# Tuning a minibinder against an archaeal adenylate kinase

The target was an archaeal adenylate kinase, an enzyme that transfers phosphate between adenine nucleotides. The binder was a 64-residue minibinder with three helices.

Target sequence: MRAVVTGVPGVGKTTVMNIVAERSGYRIVNFGDLMLEIARERGLVSHRDEIRRLPMEVQRALQMEAGERIGKMADVLVDTHMTIKTPFGYLPGLPEWVLKAISPGLLIIIEASPEEILARRVRDSTRMREAEELRSIEEHQMVNRMAAFAYAALTGAFVLMVENREGRPEEAAERILEVLGYGGD

Starting binder: RKLSQEEIKEIAKRLASFGYFDPIDPNDPNLTDEDILYYLQFMYMLFSGDEEITIILQDLLEEI

Computed backbone of the complex, before any changes:
Amino acid sequence: MRAVVTGVPGVGKTTVMNIVAERSGYRIVNFGDLMLEIARERGLVSHRDEIRRLPMEVQRALQMEAGERIGKMADVLVDTHMTIKTPFGYLPGLPEWVLKAISPGLLIIIEASPEEILARRVRDSTRMREAEELRSIEEHQMVNRMAAFAYAALTGAFVLMVENREGRPEEAAERILEVLGYGGD
Amino acid sequence: RKLSQEEIKEIAKRLASFGYFDPIDPNDPNLTDEDILYYLQFMYMLFSGDEEITIILQDLLEEI
Repeated sequence: MRAVVTGVPGVGKTTVMNIVAERSGYRIVNFGDLMLEIARERGLVSHRDEIRRLPMEVQRALQMEAGERIGKMADVLVDTHMTIKTPFGYLPGLPEWVLKAISPGLLIIIEASPEEILARRVRDSTRMREAEELRSIEEHQMVNRMAAFAYAALTGAFVLMVENREGRPEEAAERILEVLGYGGD
Repeated sequence: RKLSQEEIKEIAKRLASFGYFDPIDPNDPNLTDEDILYYLQFMYMLFSGDEEITIILQDLLEEI
């Protein structure tokens, strides 16, 4: 199965994905690493920093080719973003043409309490700024759910929300493993 | 919603300051909101799984 794995920054996505990959034999495909690999194969860059200097048309071609390559894989966890928070609102993290090329069967949102997420983020905060940050994190996780269902309508994928509680990443990973068919009976 | 030229310029300026170089010129009169939005999507995909860089990029965009 092809599963897209997402979560707001600070949710602990990498830890959960590593456990799932180790116990299922699923491969983690990082979208940025794949774009870099393609760019290197085509002689466009030597280092990740150079990708940002490529013309926008080439950048979009890298996104499309990465999506197409993933769409030919089986048993992958695709590491990417569901949405992008901007000062002007939320932007889809996956363009429709990339999403369709990936053709996922499962869209996973790893979630955590806003307080746990904020505690993991290295930021300067005050009491008033902290309250705004907690509400913003809560909103972003809600918007990710909405975006995931919109993506599901385009792809036929299922949406799975998985809570990653502090100190219990194995429990979150087990929830995912069960859906992938590797759950402990 | 379409972004104004002022909003486009402000986003482009902030993105140009992140990572020090990119093909987006904030003073390019032909720069569109579509160009900015696709570049944002590209940057987030490029740094997939790098939580520290993703937080820095998000914070950079929120500093208005």

The site on the target combined an arginine-rich helical stretch (R48, R52, R53, R60), nonpolar residues such as M35, I51, M56, I84 and L91, a polar patch around N30, D79 and H81, and a loop carrying P9 and G10. The binder met it mainly with helix 2, supported by helix 3.

All structures and binding outcomes here were computed, and none was tested by experiment. Each round made swaps in the best design so far and was compared with it.

## Round 1: S48F

Following S48F, predicted binding was greatly reduced. The binder's S48, in the loop after helix 2, had hydrogen-bonded to target N30 and to the backbone of target D79. With phenylalanine there, the binder could not be placed reliably, perhaps because a bulky nonpolar ring suited this polar patch poorly. Serine stayed.

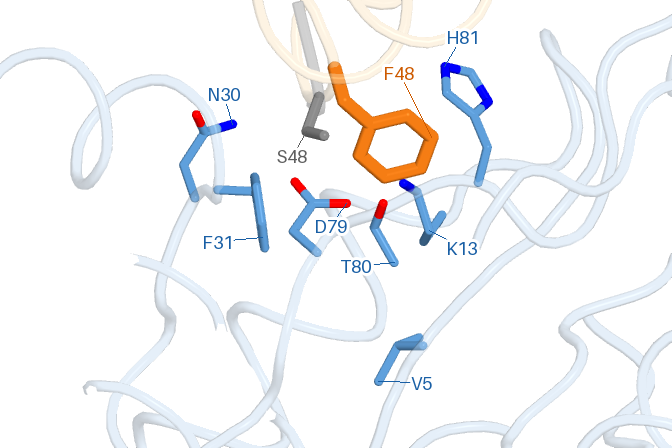
S48F, with the old side chain in gray, the new one in orange, and target residues including N30, D79 and H81 in blue. These views use one predicted model apiece and draw its polar contacts as dashes; the text goes by what most predictions agree on, which may be fewer bonds.

## Round 2: D22E

With D22E in place, predicted binding stayed about level. The binder's loop residue D22 had only grazed target R52, whereas the longer glutamate formed a salt bridge with target R53. Ion pairs exposed to water often add little, which may have applied here. The swap was not kept.

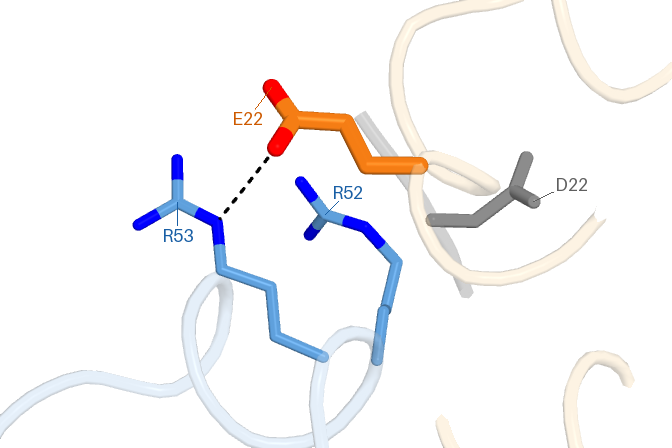
D22E beside target R52 and R53.

## Round 3: Y38F

The modeled complex suggested that Y38F tightened binding. On binder helix 2, tyrosine had rested against target R60, while phenylalanine lay against M56 and Q59 as well. Removing the hydroxyl probably let the ring settle along the nonpolar parts of these side chains. Although binder Y39, F42 and M43 gave up some packing, the swap was carried forward.

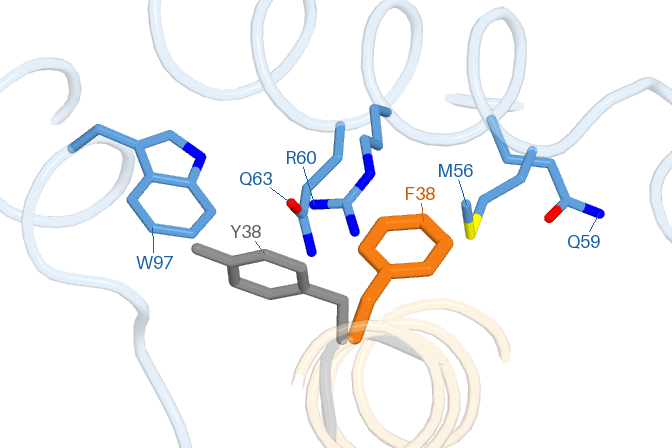
Y38F among target M56, Q59, R60, Q63 and W97.

## Round 4: F38S+Y44E+I55K

Under F38S+Y44E+I55K, predicted affinity moved sharply downward. Binder F38 had covered target M56, Q59 and R60, binder Y44 had met target H81 and I84, and binder I55 had met target P9 and R121. No dependable complex emerged. Putting polar or charged groups at all these packing positions was the likely cause, though no single swap could be blamed, and the set was dropped.

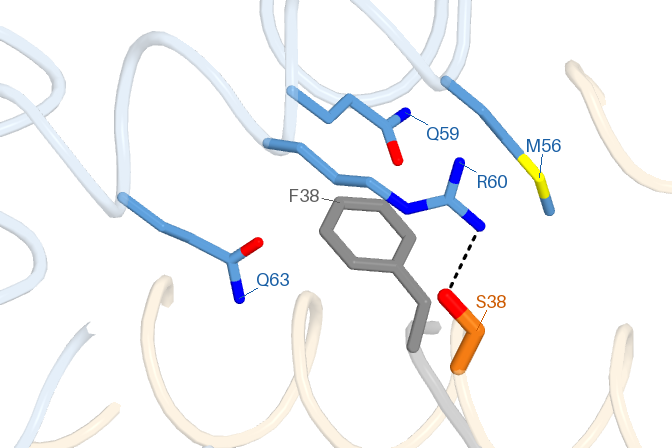
F38S with target M56, Q59, R60 and Q63.

## Round 5: Q58E

Following Q58E, predicted binding was essentially unaltered. At this position on binder helix 3, glutamine and glutamate alike only skimmed target P9, K85, R121 and H140. The added charge apparently found no firm partner, and glutamine was retained.

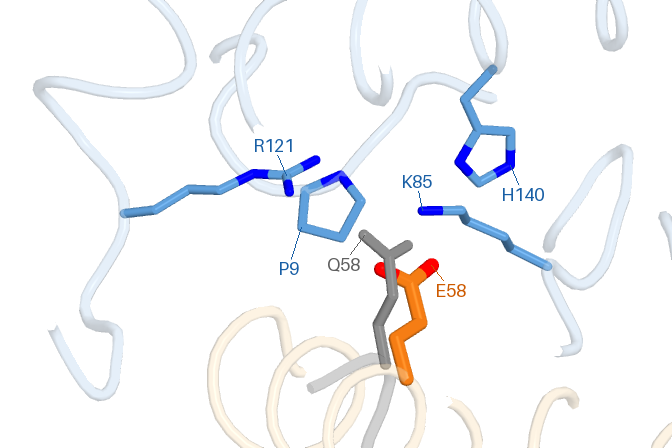
Q58E near target P9, K85, R121 and H140.

## Round 6: R1E+D22E+S48D

With R1E+D22E+S48D in place, predicted binding fell. Binder S48 had hydrogen-bonded to target N30 and the backbones of F31 and D79, but aspartate turned to target T80 and H81. Binder E22 lacked the salt bridge that D22 by now made with target R52, and binder E1 lost a faint contact with target F88. An acid close to the target's D79 may have been unfavorable, but its share was not isolated. None of the swaps was kept.

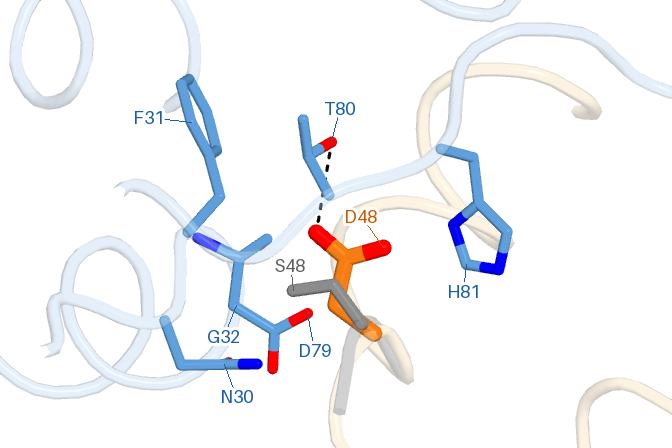
S48D with target N30, F31, D79, T80 and H81.

## Round 7: S48Y+G49Q+D59E

The modeled complex suggested that S48Y+G49Q+D59E loosened binding. In the binder's loop, Y48 traded serine's hydrogen bonds for one to target K13, and Q49 bonded to target D79. On helix 3, E59 lost the salt bridge that aspartate had made with target R123, despite carrying the same charge. The new contacts seemingly did not make up for the old, and the set was discarded.

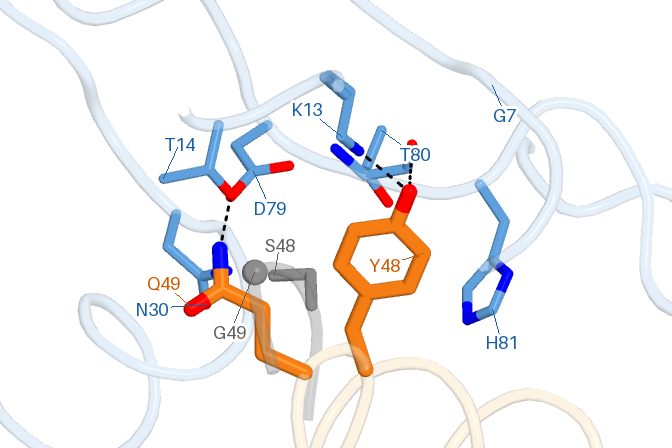
S48Y+G49Q near target K13, T14, N30, D79 and H81.

## Round 8: R1K+F38E+F42W

Under R1K+F38E+F42W, predicted affinity moved downward. Binder E38 formed a salt bridge with target R60 but let go of M56 and Q59. Binder F42 had nestled against target M35, I51 and Q59, whereas the larger tryptophan leaned on Q63 instead. Binder position 1 remained marginal. Lost nonpolar packing plausibly outweighed the new ion pair, and the swaps were not adopted.

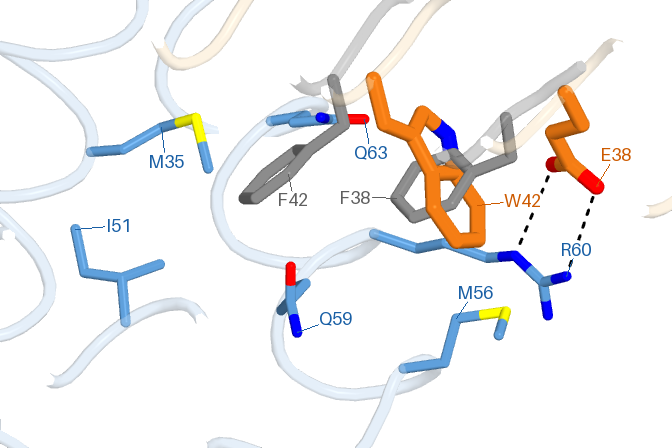
F38E+F42W among target M35, I51, M56, Q59, R60 and Q63.

## Round 9: E7F+E51G+I55A

Following E7F+E51G+I55A, predicted binding was reduced. On binder helix 3, E51 had touched target P9 and hydrogen-bonded to the backbone of G10, while I55 had lain against target P9 and R121. Glycine and alanine held no lasting contact, presumably being too short. On binder helix 1, F7 reached target T86 as well as F88, but this apparently did not compensate. The set was dropped.

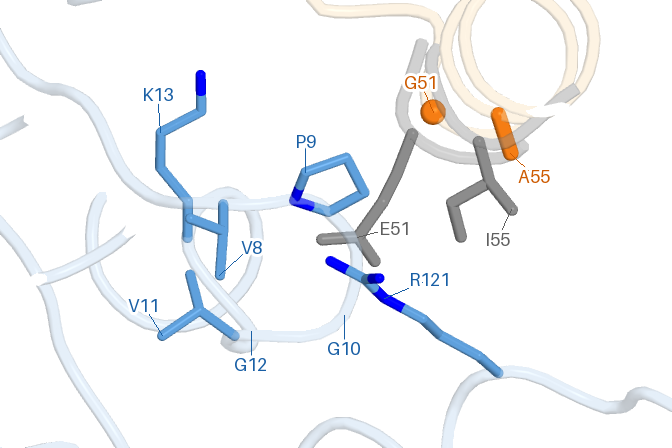
E51G+I55A beside target P9, G10 and R121.

## Round 10: D22E+S48Q+E51Y

With D22E+S48Q+E51Y in place, modeled binding fell. Binder Q48 kept its backbone bond to target N30 and engaged D79 and H81, but lost serine's bonds to the target backbone. Binder Y51 lay over target P9 and G10 without glutamate's hydrogen bond, and the salt bridge from binder position 22 shifted from target R52 to R53. Losing bonds to the target backbone may have been the cost. These swaps were also set aside.

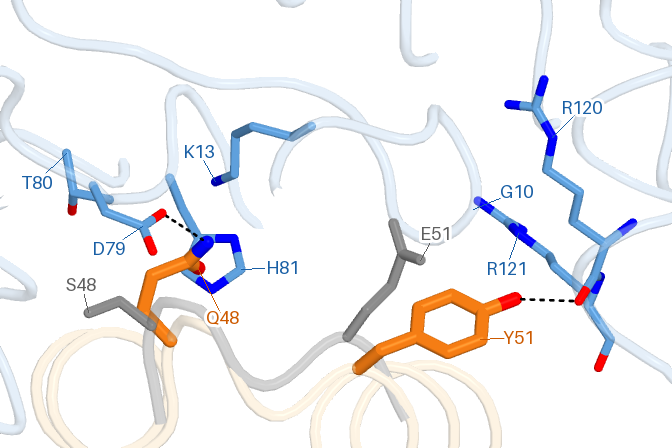
S48Q+E51Y with target G10, K13, D79, H81 and R121.

## Round 11: E34R+F38V+E62L

Modeling suggested that E34R+F38V+E62L loosened binding severely. No trustworthy placement was found, so only the old contacts offered clues. The swaps removed the binder's ring from target M56, Q59 and R60, removed the acid that paired with target K85, and put a positive charge near target R60. Any of these could have contributed, and none was kept.

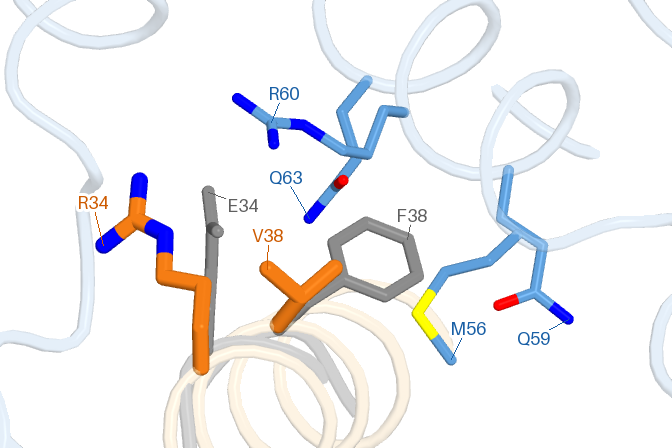
E34R+F38V near target M56, Q59, R60 and Q63.

## Round 12: L40I

Under L40I, predicted affinity hardly moved. On binder helix 2, leucine had contacted target L91, and isoleucine reached I84 too. This nonpolar surface seemed to accept either isomer, and leucine remained in the best design so far.

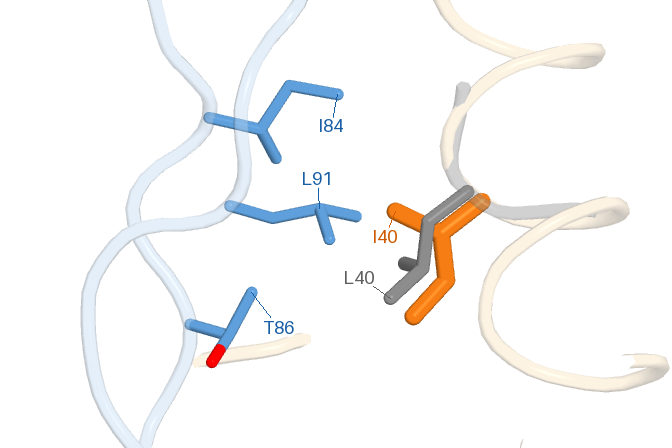
L40I beside target I84, T86 and L91.

## Round 13: F47Y

Following F47Y, predicted binding was enhanced. At the end of binder helix 2, F47 had made no persistent contact. Tyrosine lay against target R48 and hydrogen-bonded to D49 and R52, so its hydroxyl probably gave the ring an anchor on this charged surface. Elsewhere, binder D35 gained a salt bridge with target R60, while binder G19 and Y20 lost contacts. The swap was carried forward.

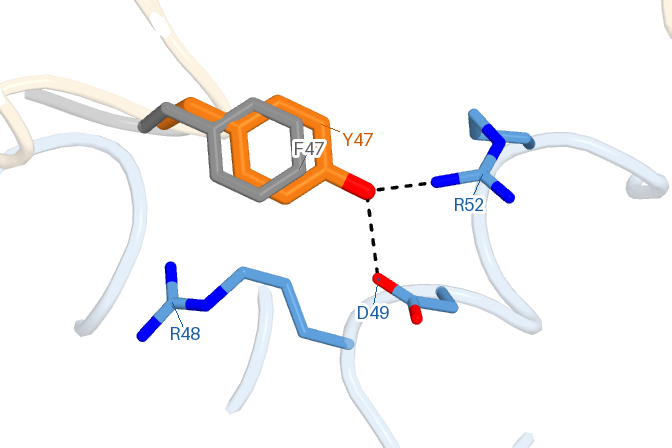
F47Y with target R48, D49 and R52.

## Round 14: E7K+D35G+Y44I

With E7K+D35G+Y44I in place, predicted binding fell steeply. Binder G35 lost the salt bridge with target R60 and most of the contact with M56, and glycine may also have destabilized helix 2. Binder I44 still touched target H81 and I84, but its backbone no longer bonded to H81. Binder K7 stayed against target F88. The contacts pointed toward positions 35 and 44 without separating them, and the set was discarded.

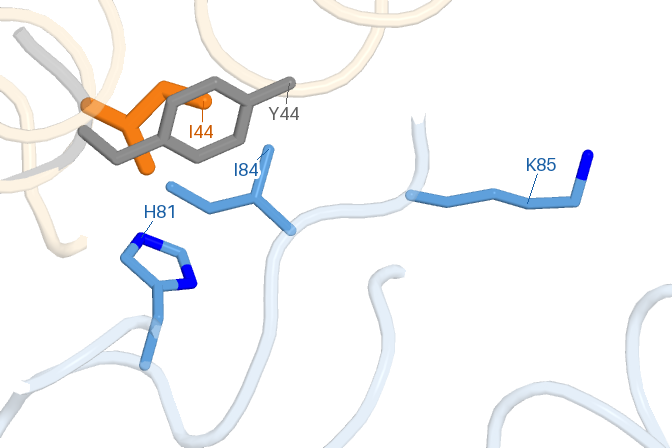
Y44I beside target H81, I84 and K85.

## Round 15: G19K+P23G+Y44F

The modeled complex suggested that G19K+P23G+Y44F tightened binding. Binder F44 preserved tyrosine's packing against target H81 and I84 and its backbone bond to H81, so the hydroxyl looked dispensable. In the binder's loop, K19 made a backbone hydrogen bond to target R52, which glycine had only brushed, while G23 drew back from that arginine. Binder D22 also gained a salt bridge with target R53. A rearranged loop may have helped, but credit could not be assigned. All three swaps were kept.

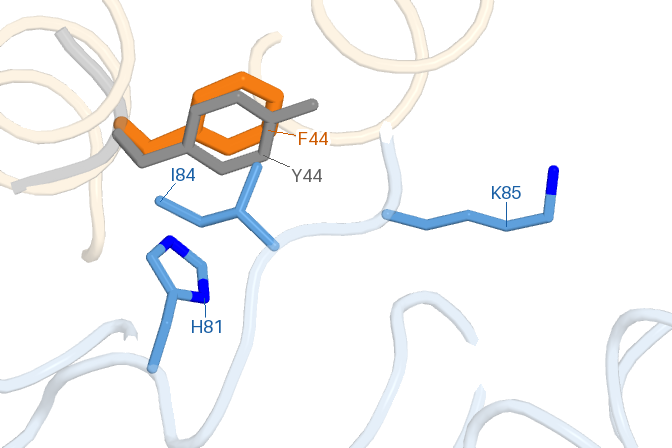
Y44F beside target H81, I84 and K85.

## Round 16: L40I+M45Q+I55L

Under L40I+M45Q+I55L, predicted affinity moved upward. On binder helix 2, Q45 kept methionine's contact with target F31 and its backbone bond with G32. It also exchanged target L94 for M35 and hydrogen-bonded to Q63, which methionine had merely touched. Binder I40 firmed up a weak contact with target L91, and binder L55 met target P9 and R121 as isoleucine had. The amide's hydrogen bond was a plausible contributor, since L40I alone had changed little in an earlier design, but M45Q was never tried separately. The set was kept.

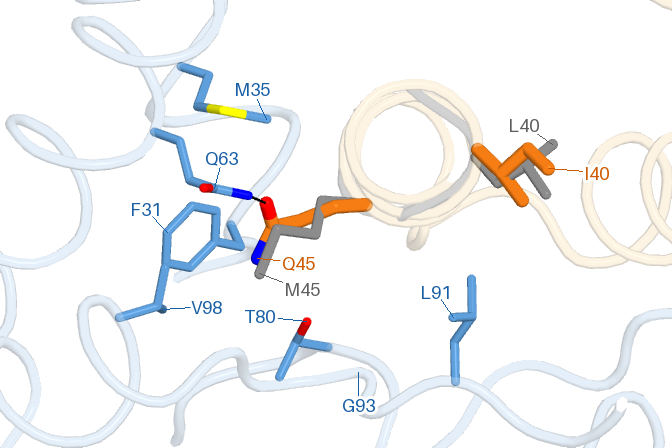
L40I+M45Q among target F31, M35, Q63 and L91.

## The resulting design

The best design overall came from round 16 and carried G19K+P23G+Y38F+L40I+Y44F+M45Q+F47Y+I55L. It was predicted to bind far better than the starting binder, and its interface was modeled with confidence.

Final binder: RKLSQEEIKEIAKRLASFKYFDGIDPNDPNLTDEDILFYIQFMFQLYSGDEEITLILQDLLEEI

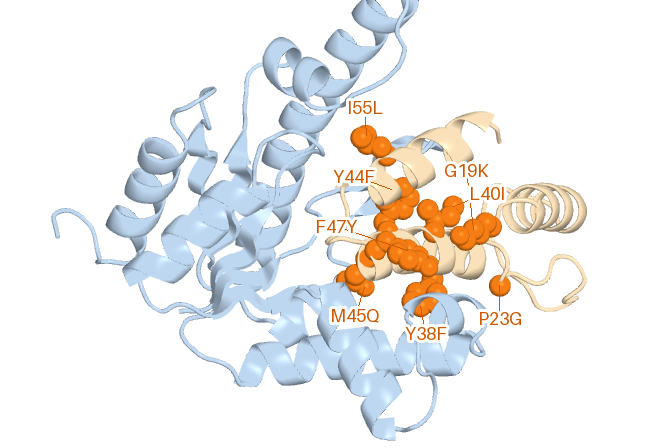
The whole final complex, with the target in pale blue, the binder in pale orange, and side chains that differ from the start as orange spheres.

## What the predictions favored

The predictions favored an interface built on binder helix 2, with aromatic rings matched to their surroundings. Phenylalanine suited position 38, against target M56, Q59 and R60, while tyrosine suited position 47, where target D49 and R52 offered hydrogen bonds. Single swaps supported both choices. Combined swaps gave weaker support for phenylalanine at 42 against target M35 and I51, an aromatic ring at 44 against target I84, and glutamine at 45 near target Q63. Position 40 accepted leucine or isoleucine.

Around that core, the models favored a small serine at binder position 48, and glutamate at 51 and leucine or isoleucine at 55 over the target's P9 loop. Binder acids at 22, 34, 35, 59 and 62 paired with target R52, R53, R60, R123 and K85, although an extra salt bridge did not guarantee a predicted gain.

The clearest thing to avoid was replacing binder S48, since every design that did so had weaker predicted binding. The predictions also went against designs that removed the ring at 38 or 44, enlarged 42, trimmed 51 and 55, or broke the salt bridges at 35, 59 or 62, though each of those changes was seen only alongside other swaps.